# Antibody Fv variants against an integron gene cassette protein

The target is an integron gene cassette protein from Pseudomonadota: MANMQAKVELVTRIRNVLREGGLVEMVVWRLPQPVPPSPHAFKYRLAYVVDGERVVGFDNERGKGDHKHVGALECPYQFVDVDRLIDDFQIEVETWNNAH

The starting Fv, with heavy (HC) and light (LC) chains each numbered sequentially: VH: QVQLVQSGAEVKKPGASVKVSCKASGYDITKYFMNWMRQAPGQGLEWMGWIFGLYDAIKYADKFQGRVTFTLDTSISTAYMELSRLRSDDTAVYYCARTHESSPSAFAYWGQGTLVTVSS VL: DVVMTQSPLSLPVTLGQPASISCRSSQSLENILSKNLLHWYLQKPGQSPQLLIYKVSKRFSGVPDRFSGSGSGTDFTLKISRVEAEDVGVYYCMQGAHHPPTFGQGTKLEIK

A model of the two together, with the target as the first chain:
């Protein structure tokens, strides 16, 4: 009975202030099976919120598959693995902070 | 295949201005920060600022605020740095540099440098 | 501004021997994403600087594996396991964690 207890595993959960007015939230779960349309078994929501407005986001929730948000722009995101996901999120957050 | 090619050496008198070009190839010049550094003879590296086309944004180092201007001409994929009211201690090699894809603070690709000599 | 202090400033090395360069920052470079934005460059004689190592330990494309970086917080090290003639030049550390970005003074590596 190798699968009597399907488990969702928390991979990471971070909620911290990055700078005055700026909050980073990151949640990543490992699922027992992929949830379409994502072809991989991770569920995630990474957000950078500045003064109450999400300015950077990466998520695959709500049936849209892997996608990212930069300001109002939403576009597909190519997921590779969790380490790449976190690095890509950091790049966009650093880009936002460098430019604002 | 990313390449940054800068304009040639310049000799200027005190009080003049200089405009250095940095032509980018192999990528969309608006998608990455373009940084400017300088290096006085025998000295270390000094950051002058950046221009970032994606956000239409510019940052000047405090030391150069009011004397330096960065521009982009996206139609010819070229960044410019203009430094005004030159003085002898502005003699340096000026570099443009594009950031790394995975780190917007790491300067991954550099131009060959432009020597600007300011002499009376 | 964050002050980056390199040691030594002059580093004569025998070919084939290891070399180690220290870089110390006046403030922590660690961000809350557990990444330290500390980068290393080599400027060979007569050339532009070239990126060697970014984010402490990641080698840039084409950089030989005899180069390695380590450290966190305020204390960072670049190591060369076996120095070759082509490694001659000035090594700079640079922090990108705090505005403005700042460079160390440079370490001149020479073959004795």
């Amino acid at each position: 009975m190798a699968n009597m207890q399907a488990k969702v595993e928390l991979v990471t959960r971070i909620r911290n202030v990055l700078r005055e007015g700026g909050l980073v939230e990151m949640v990543v779960w490992r699922l027992p099976q992929p949830v379409p349309p994502s072809p991989h078994a991770f569920k995630y929501r990474l957000a950078y919120v500045v003064d109450g407005e999400r300015v950077v986001g990466f998520d695959n929730e709500r049936g849209k598959g892997d996608h990212k948000h930069v300001g109002a722009l939403e576009c597909p995101y190519q997921f590779v693995d969790v380490d790449r996901l976190i690095d890509d999120f950091q790049i966009e957050v650093e880009t936002w902070n460098n430019a604002h | 295949q990313v390449q940054l090619v800068q304009s040639g050496a310049e000799v200027k008198k005190p009080g003049a201005s200089v405009k250095v070009s940095c032509k980018a190839s192999g990528y969309d010049i608006t998608k990455y920060f373009m940084n400017w550094m300088r290096q006085a003879p025998g000295q270390g590296l000094e950051w002058m600022g950046w221009i970032f086309g994606l956000y239409d944004a510019i940052k000047y180092a405090d030391k150069f605020q009011g004397r330096v201007t960065f521009t982009l001409d996206t139609s010819i994929s070229t960044a410019y740095m203009e430094l005004s009211r030159l003085r002898s201690d502005d003699t340096a090699v000026y570099y443009c540099a594009r950031t790394h894809e995975s780190s917007p603070s790491a300067f991954a690709y550099w131009g060959q440098g432009t020597l600007v000599t300011v002499s009376s | 501004d964050v002050v980056m202090t390199q040691s030594p400033l002059s580093l004569p090395v025998t070919l084939g021997q290891p070399a180690s360069i220290s870089c110390r920052s006046s403030q922590s470079l660690e961000n809350i994403l557990s990444k330290n934005l500390l980068h290393w460059y080599l400027q060979k004689p007569g050339q532009s600087p070239q990126l060697l190592i970014y984010k402490v330990s990641k080698r840039f494309s084409g950089v030989p594996d005899r180069f390695s970086g380590s450290g966190s917080g305020t204390d960072f090290t670049l190591k060369i396991s076996r120095v070759e003639a082509e490694d001659v030049g000035v090594y700079y550390c640079m922090q990108g964690a705090h505005h403005p970005p700042t460079f160390g003074q440079g370490t001149k590596l020479e073959i004795k």

All structures and binding effects here are computed, not measured.

## HC S102I and LC I32L

HC S102, in CDR-H3, grazes target I91, while LC I32, in CDR-L1, rests against target N16, L18 and V24. All told, the variant with both swaps is predicted to bind more weakly than the start, which remains the current lead. No reliable pose emerges to show which swap is responsible.

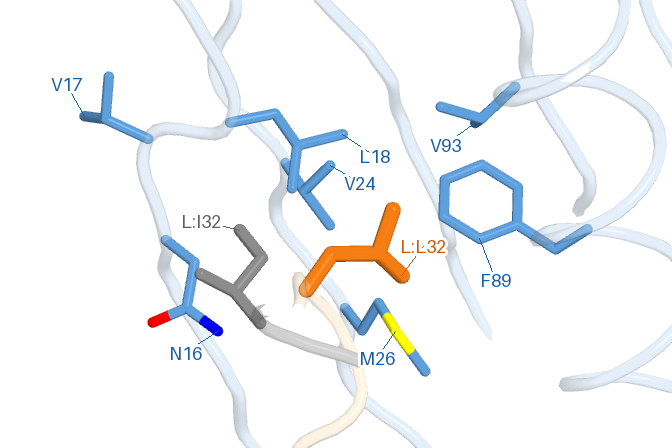
LC I32L near target N16, L18 and V24, with the old side chain gray, the new one orange and target residues blue. Only one of the repeated predictions is pictured each time, with dashes for its possible hydrogen bonds; a bond that most other predictions lack is treated as absent in the text.

## HC S102R

Arginine replaces the same serine beside target I91. Per the model, HC S102R probably enhances recognition of the target, and the swap is carried forward. The arginine forms salt bridges with target D87 and D88 and lies against R84 and I91, while HC Y55 loses target T95. Pairing with the aspartates likely outweighs repulsion from target R84.

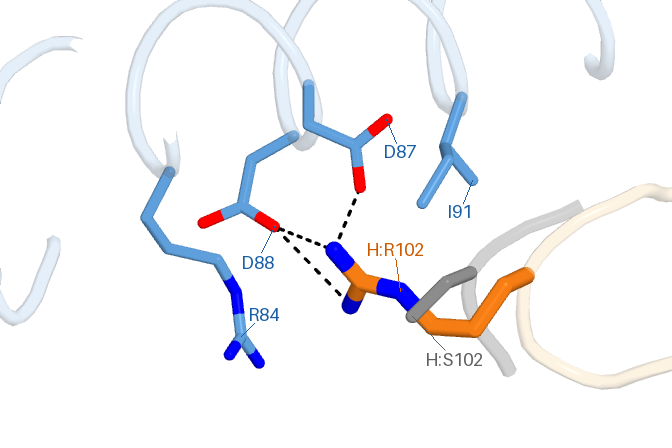
HC S102R with target R84, D87, D88 and I91.

## HC R102T and HC P104Y

HC R102 bridges to the target aspartates. Nearby, HC P104 sits against target E94 and T95, its backbone hydrogen-bonded to N98. Put simply, these swaps are expected to make the binder stick far less tightly, and both are dropped. The pose is uncertain; lost salt bridges, a bulky tyrosine or both could be the cause.

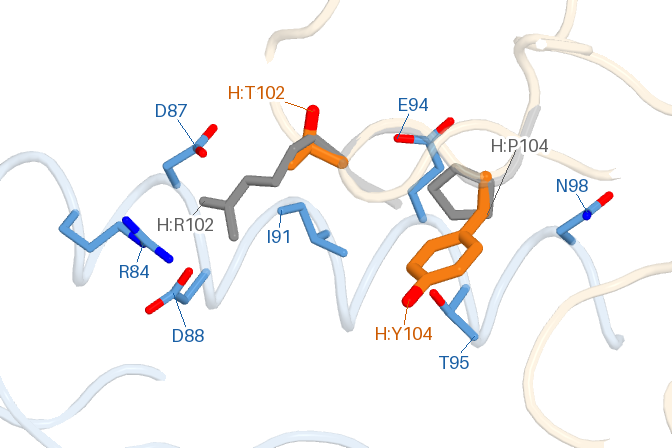
HC R102T and HC P104Y laid onto the earlier design's pose, near target D87, D88, E94 and T95.

## HC A57K

HC A57, in CDR-H2, has no stable contact with the target. All told, the HC A57K variant is predicted to bind more strongly, and it becomes the current lead. Lysine reaches A99 and H100 at the target's C-terminus, probably because its long side chain spans a gap that alanine cannot.

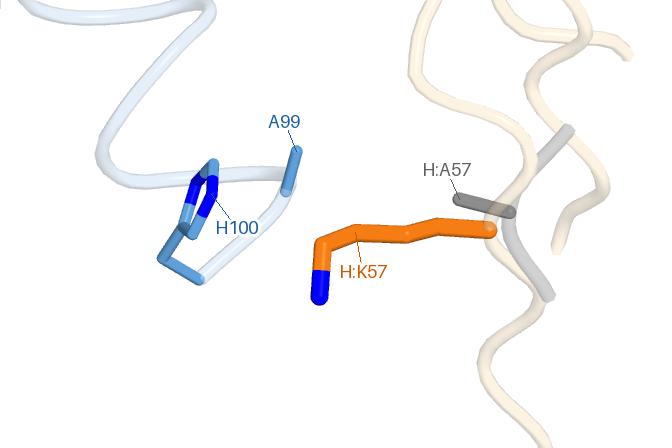
HC A57K with target A99 and H100.

## HC F33S and HC E101W

HC F33, in CDR-H1, covers target T95, N98 and A99, while HC E101, in CDR-H3, brushes target I91. Per the model, this pair probably impairs recognition severely, so the current lead stands. No dependable pose results. Removing one ring may leave a hollow, and adding another may crowd CDR-H3.

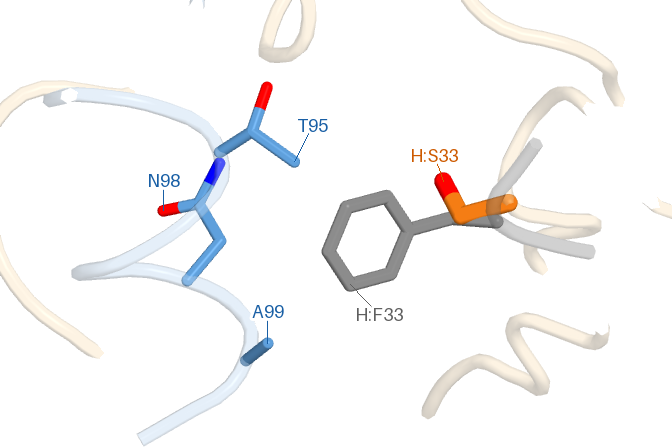
HC F33S with target T95, N98 and A99.

## HC P104L

Leucine replaces the proline lying against target E94 and T95. Put simply, HC P104L is expected to loosen the binder's grip, and it is not kept. Leucine touches target I91 and E94, and LC K58 gains salt bridges to target D83 and D87. However, HC F33 loses target T95 and A99, and HC W50 also loses A99. That aromatic packing seems to matter more than the added charge pairs.

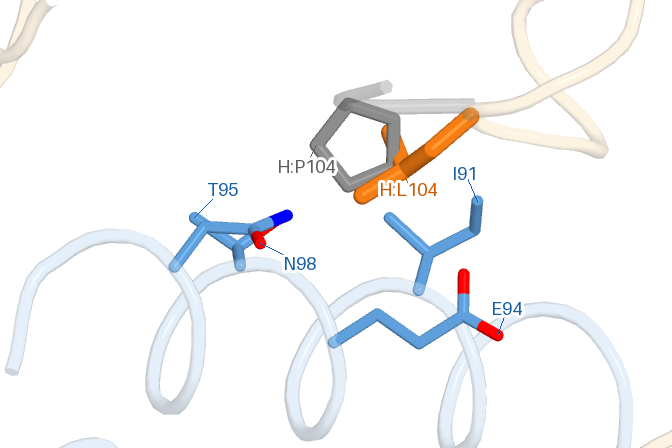
HC P104L with target I91, E94, T95 and N98.

## HC R102W

Tryptophan takes the place of the arginine paired with target D87 and D88. All told, this variant is predicted to bind far more weakly and is set aside. It has no trustworthy pose, but the result suggests that bulk cannot substitute for positive charge here.

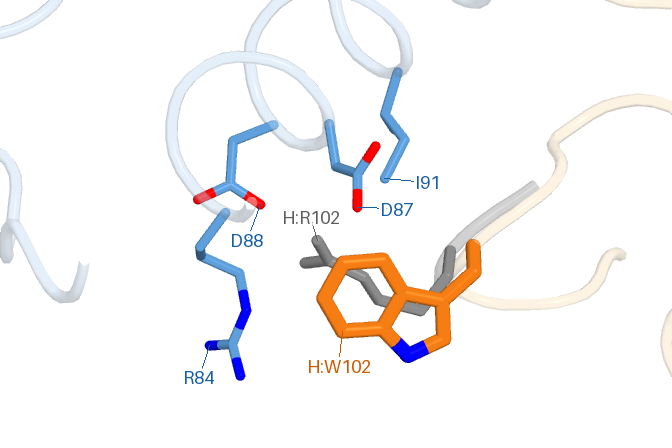
HC R102W with target R84, D87, D88 and I91.

## HC F52S and HC R102K

HC F52, in CDR-H2, leans on target T95 and A99, while HC R102 engages the target aspartates. Per the model, these swaps probably impair recognition greatly, and neither is kept. The binding geometry is unresolved. Lysine preserves the charge without arginine's forked hydrogen-bonding group, but with a ring removed as well, it cannot be judged alone.

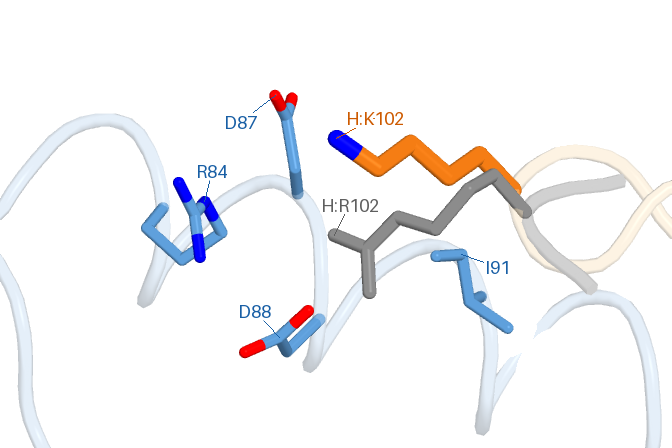
HC R102K with target R84, D87, D88 and I91.

## HC F52G

This swap removes the ring facing target T95 and A99. Put simply, HC F52G makes the modelled binder stick less tightly, so phenylalanine stays. Glycine makes no lasting contact, and HC K57 lets go of target A99 and H100. The ring probably both supplies packing and helps position its loop.

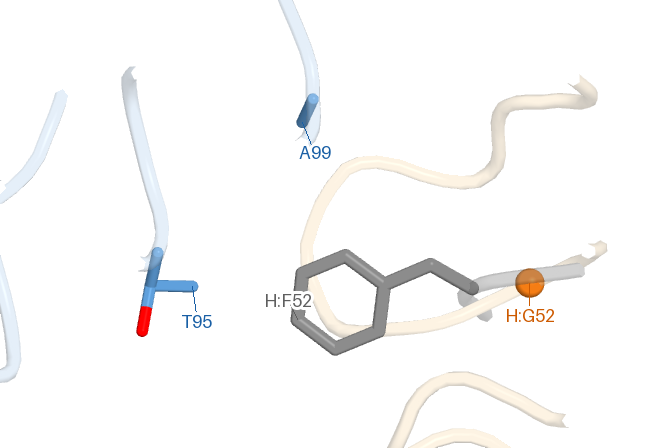
HC F52G with target T95 and A99.

## HC P104N

Asparagine replaces the proline beside target E94 and T95. All told, the HC P104N variant is predicted to bind much more weakly, leaving the current lead in place. There is no reliable pose to inspect, though proline's rigid ring may be needed to shape CDR-H3.

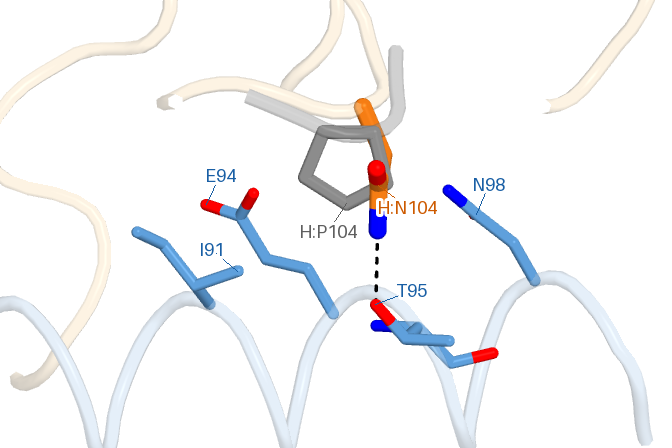
HC P104N with target I91, E94, T95 and N98.

## HC K57Y and LC L37S

HC K57 touches target A99 and H100, and LC L37, in CDR-L1, meets target E94. Per the model, the pair probably impairs recognition sharply and is discarded. Tyrosine keeps the lysine's contacts, but neighbouring HC Y55 loses target A99 and H100, and serine only skims target E94. Competition between the tyrosines or thinner LC packing could each contribute.

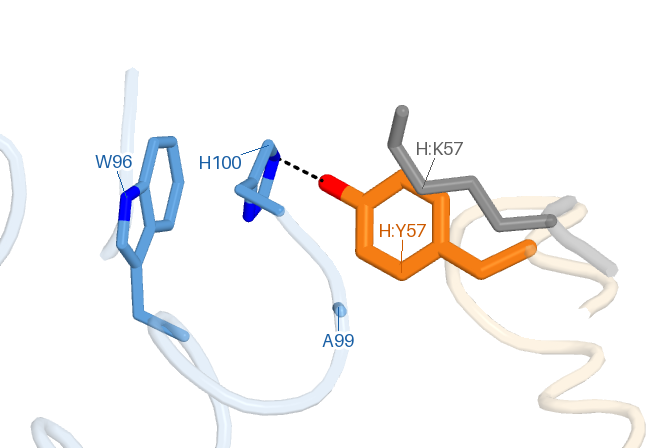
HC K57Y with target W96, A99 and H100.

## HC P104R

This swap puts a positive charge where proline meets target E94 and T95. Put simply, HC P104R is expected to make the binder stick far less tightly, and proline is retained. No convincing pose appears despite the nearby target glutamate, suggesting that shape counts for more than charge at this position.

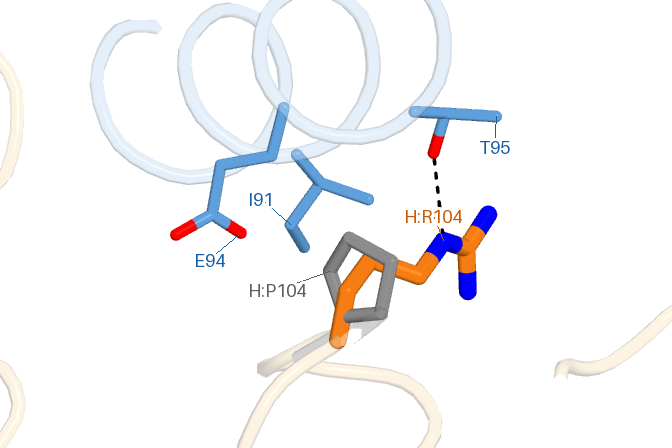
HC P104R with target I91, E94 and T95.

## HC F33W

Tryptophan enlarges the ring set against target T95, N98 and A99. All told, the HC F33W variant is predicted to bind far more weakly and is not adopted. Its placement on the target is uncertain; the space may simply be too snug for an indole.

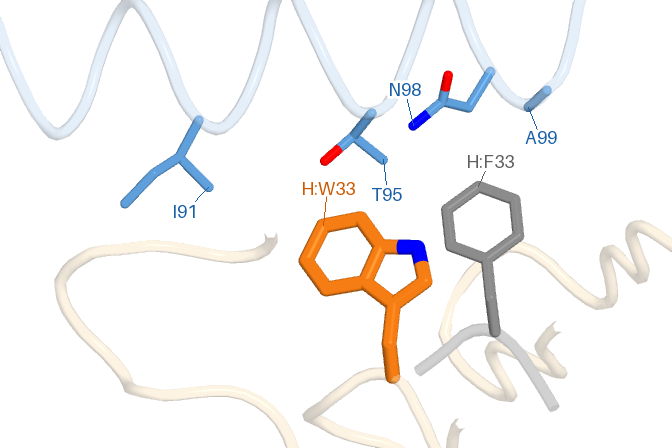
HC F33W with target I91, T95, N98 and A99.

## LC L33F

LC L33, in CDR-L1, contacts target M26 and Q90. Per the model, LC L33F probably enhances recognition, and this variant becomes the current lead. The ring spreads across target V24, F89, Q90 and V93, likely covering this largely hydrophobic patch better than leucine. LC N31 gains a hydrogen bond to target E94, while LC I32 loses target N16 and LC L37 loses target E94.

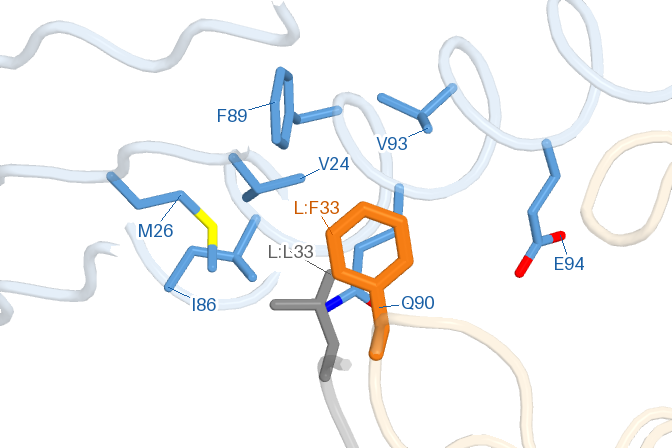
LC L33F with target V24, M26, F89, Q90 and V93.

## LC S34G and LC P101F

Neither LC S34, in CDR-L1, nor LC P101, in CDR-L3, touches the target consistently. Put simply, these swaps make the modelled binder stick more tightly, and both are carried forward. Glycine makes no steady contact and phenylalanine only grazes target N98, but LC H99 now packs against and hydrogen-bonds to that asparagine. HC K57 loses target A99 and H100, and LC F33 loses target F89. The gain may come from altered loop shape, and neither swap can be credited alone.

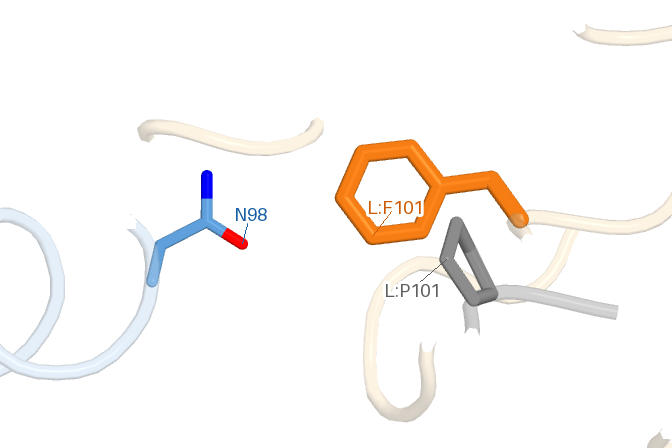
LC P101F with target N98.

## HC P104L with the updated LC

In the current lead, HC P104 still rests on target E94 and T95. All told, the HC P104L variant is predicted to bind far more weakly in this setting and is dropped. The pose shifts, leaving leucine against target E94. HC W50 gains target N98, HC K57 regains target A99, and LC N31 hydrogen-bonds to target Q90. Yet HC F33 again loses target T95 and A99, and HC W50 loses A99, suggesting that proline helps seat these rings.

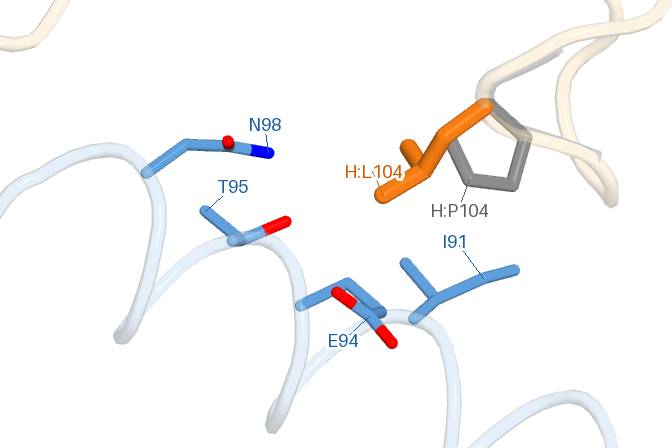
HC P104L with target I91, E94, T95 and N98, the old binder laid onto the new pose.

## The final design and what the target wants

The best design carries HC A57K, HC S102R, LC L33F, LC S34G and LC P101F. It is predicted to bind far better than the start, with a confidently modelled interface.

Its sequence: VH: QVQLVQSGAEVKKPGASVKVSCKASGYDITKYFMNWMRQAPGQGLEWMGWIFGLYDKIKYADKFQGRVTFTLDTSISTAYMELSRLRSDDTAVYYCARTHERSPSAFAYWGQGTLVTVSS VL: DVVMTQSPLSLPVTLGQPASISCRSSQSLENIFGKNLLHWYLQKPGQSPQLLIYKVSKRFSGVPDRFSGSGSGTDFTLKISRVEAEDVGVYYCMQGAHHPFTFGQGTKLEIK

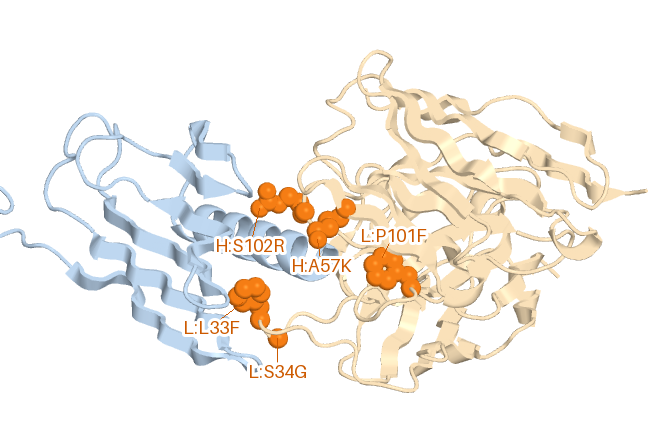
The final complex, with the target pale blue, the binder pale orange and side chains that differ from the start as orange spheres.

The predictions favor a binder that follows the target's C-terminal helix. At one end, they favor arginine at HC 102, paired with target D87 and D88. Midway, proline at HC 104 fits against target E94 and T95. At the far end, the rings of HC F33, W50, F52 and Y55 gather around target A99 and its neighbours. Lysine is preferred to alanine at HC 57, although its contacts do not persist in the final model.

On the LC side, the predictions favor phenylalanine at 33, over target V24, Q90 and V93, and the combination of G34 and F101. Polar LC N31, K35 and H99 supply hydrogen bonds to target E94, Q90 and N98, respectively.

They disfavor replacing HC P104, trading the charge of HC R102 for bulk, stripping the ring from HC F52 and enlarging HC F33.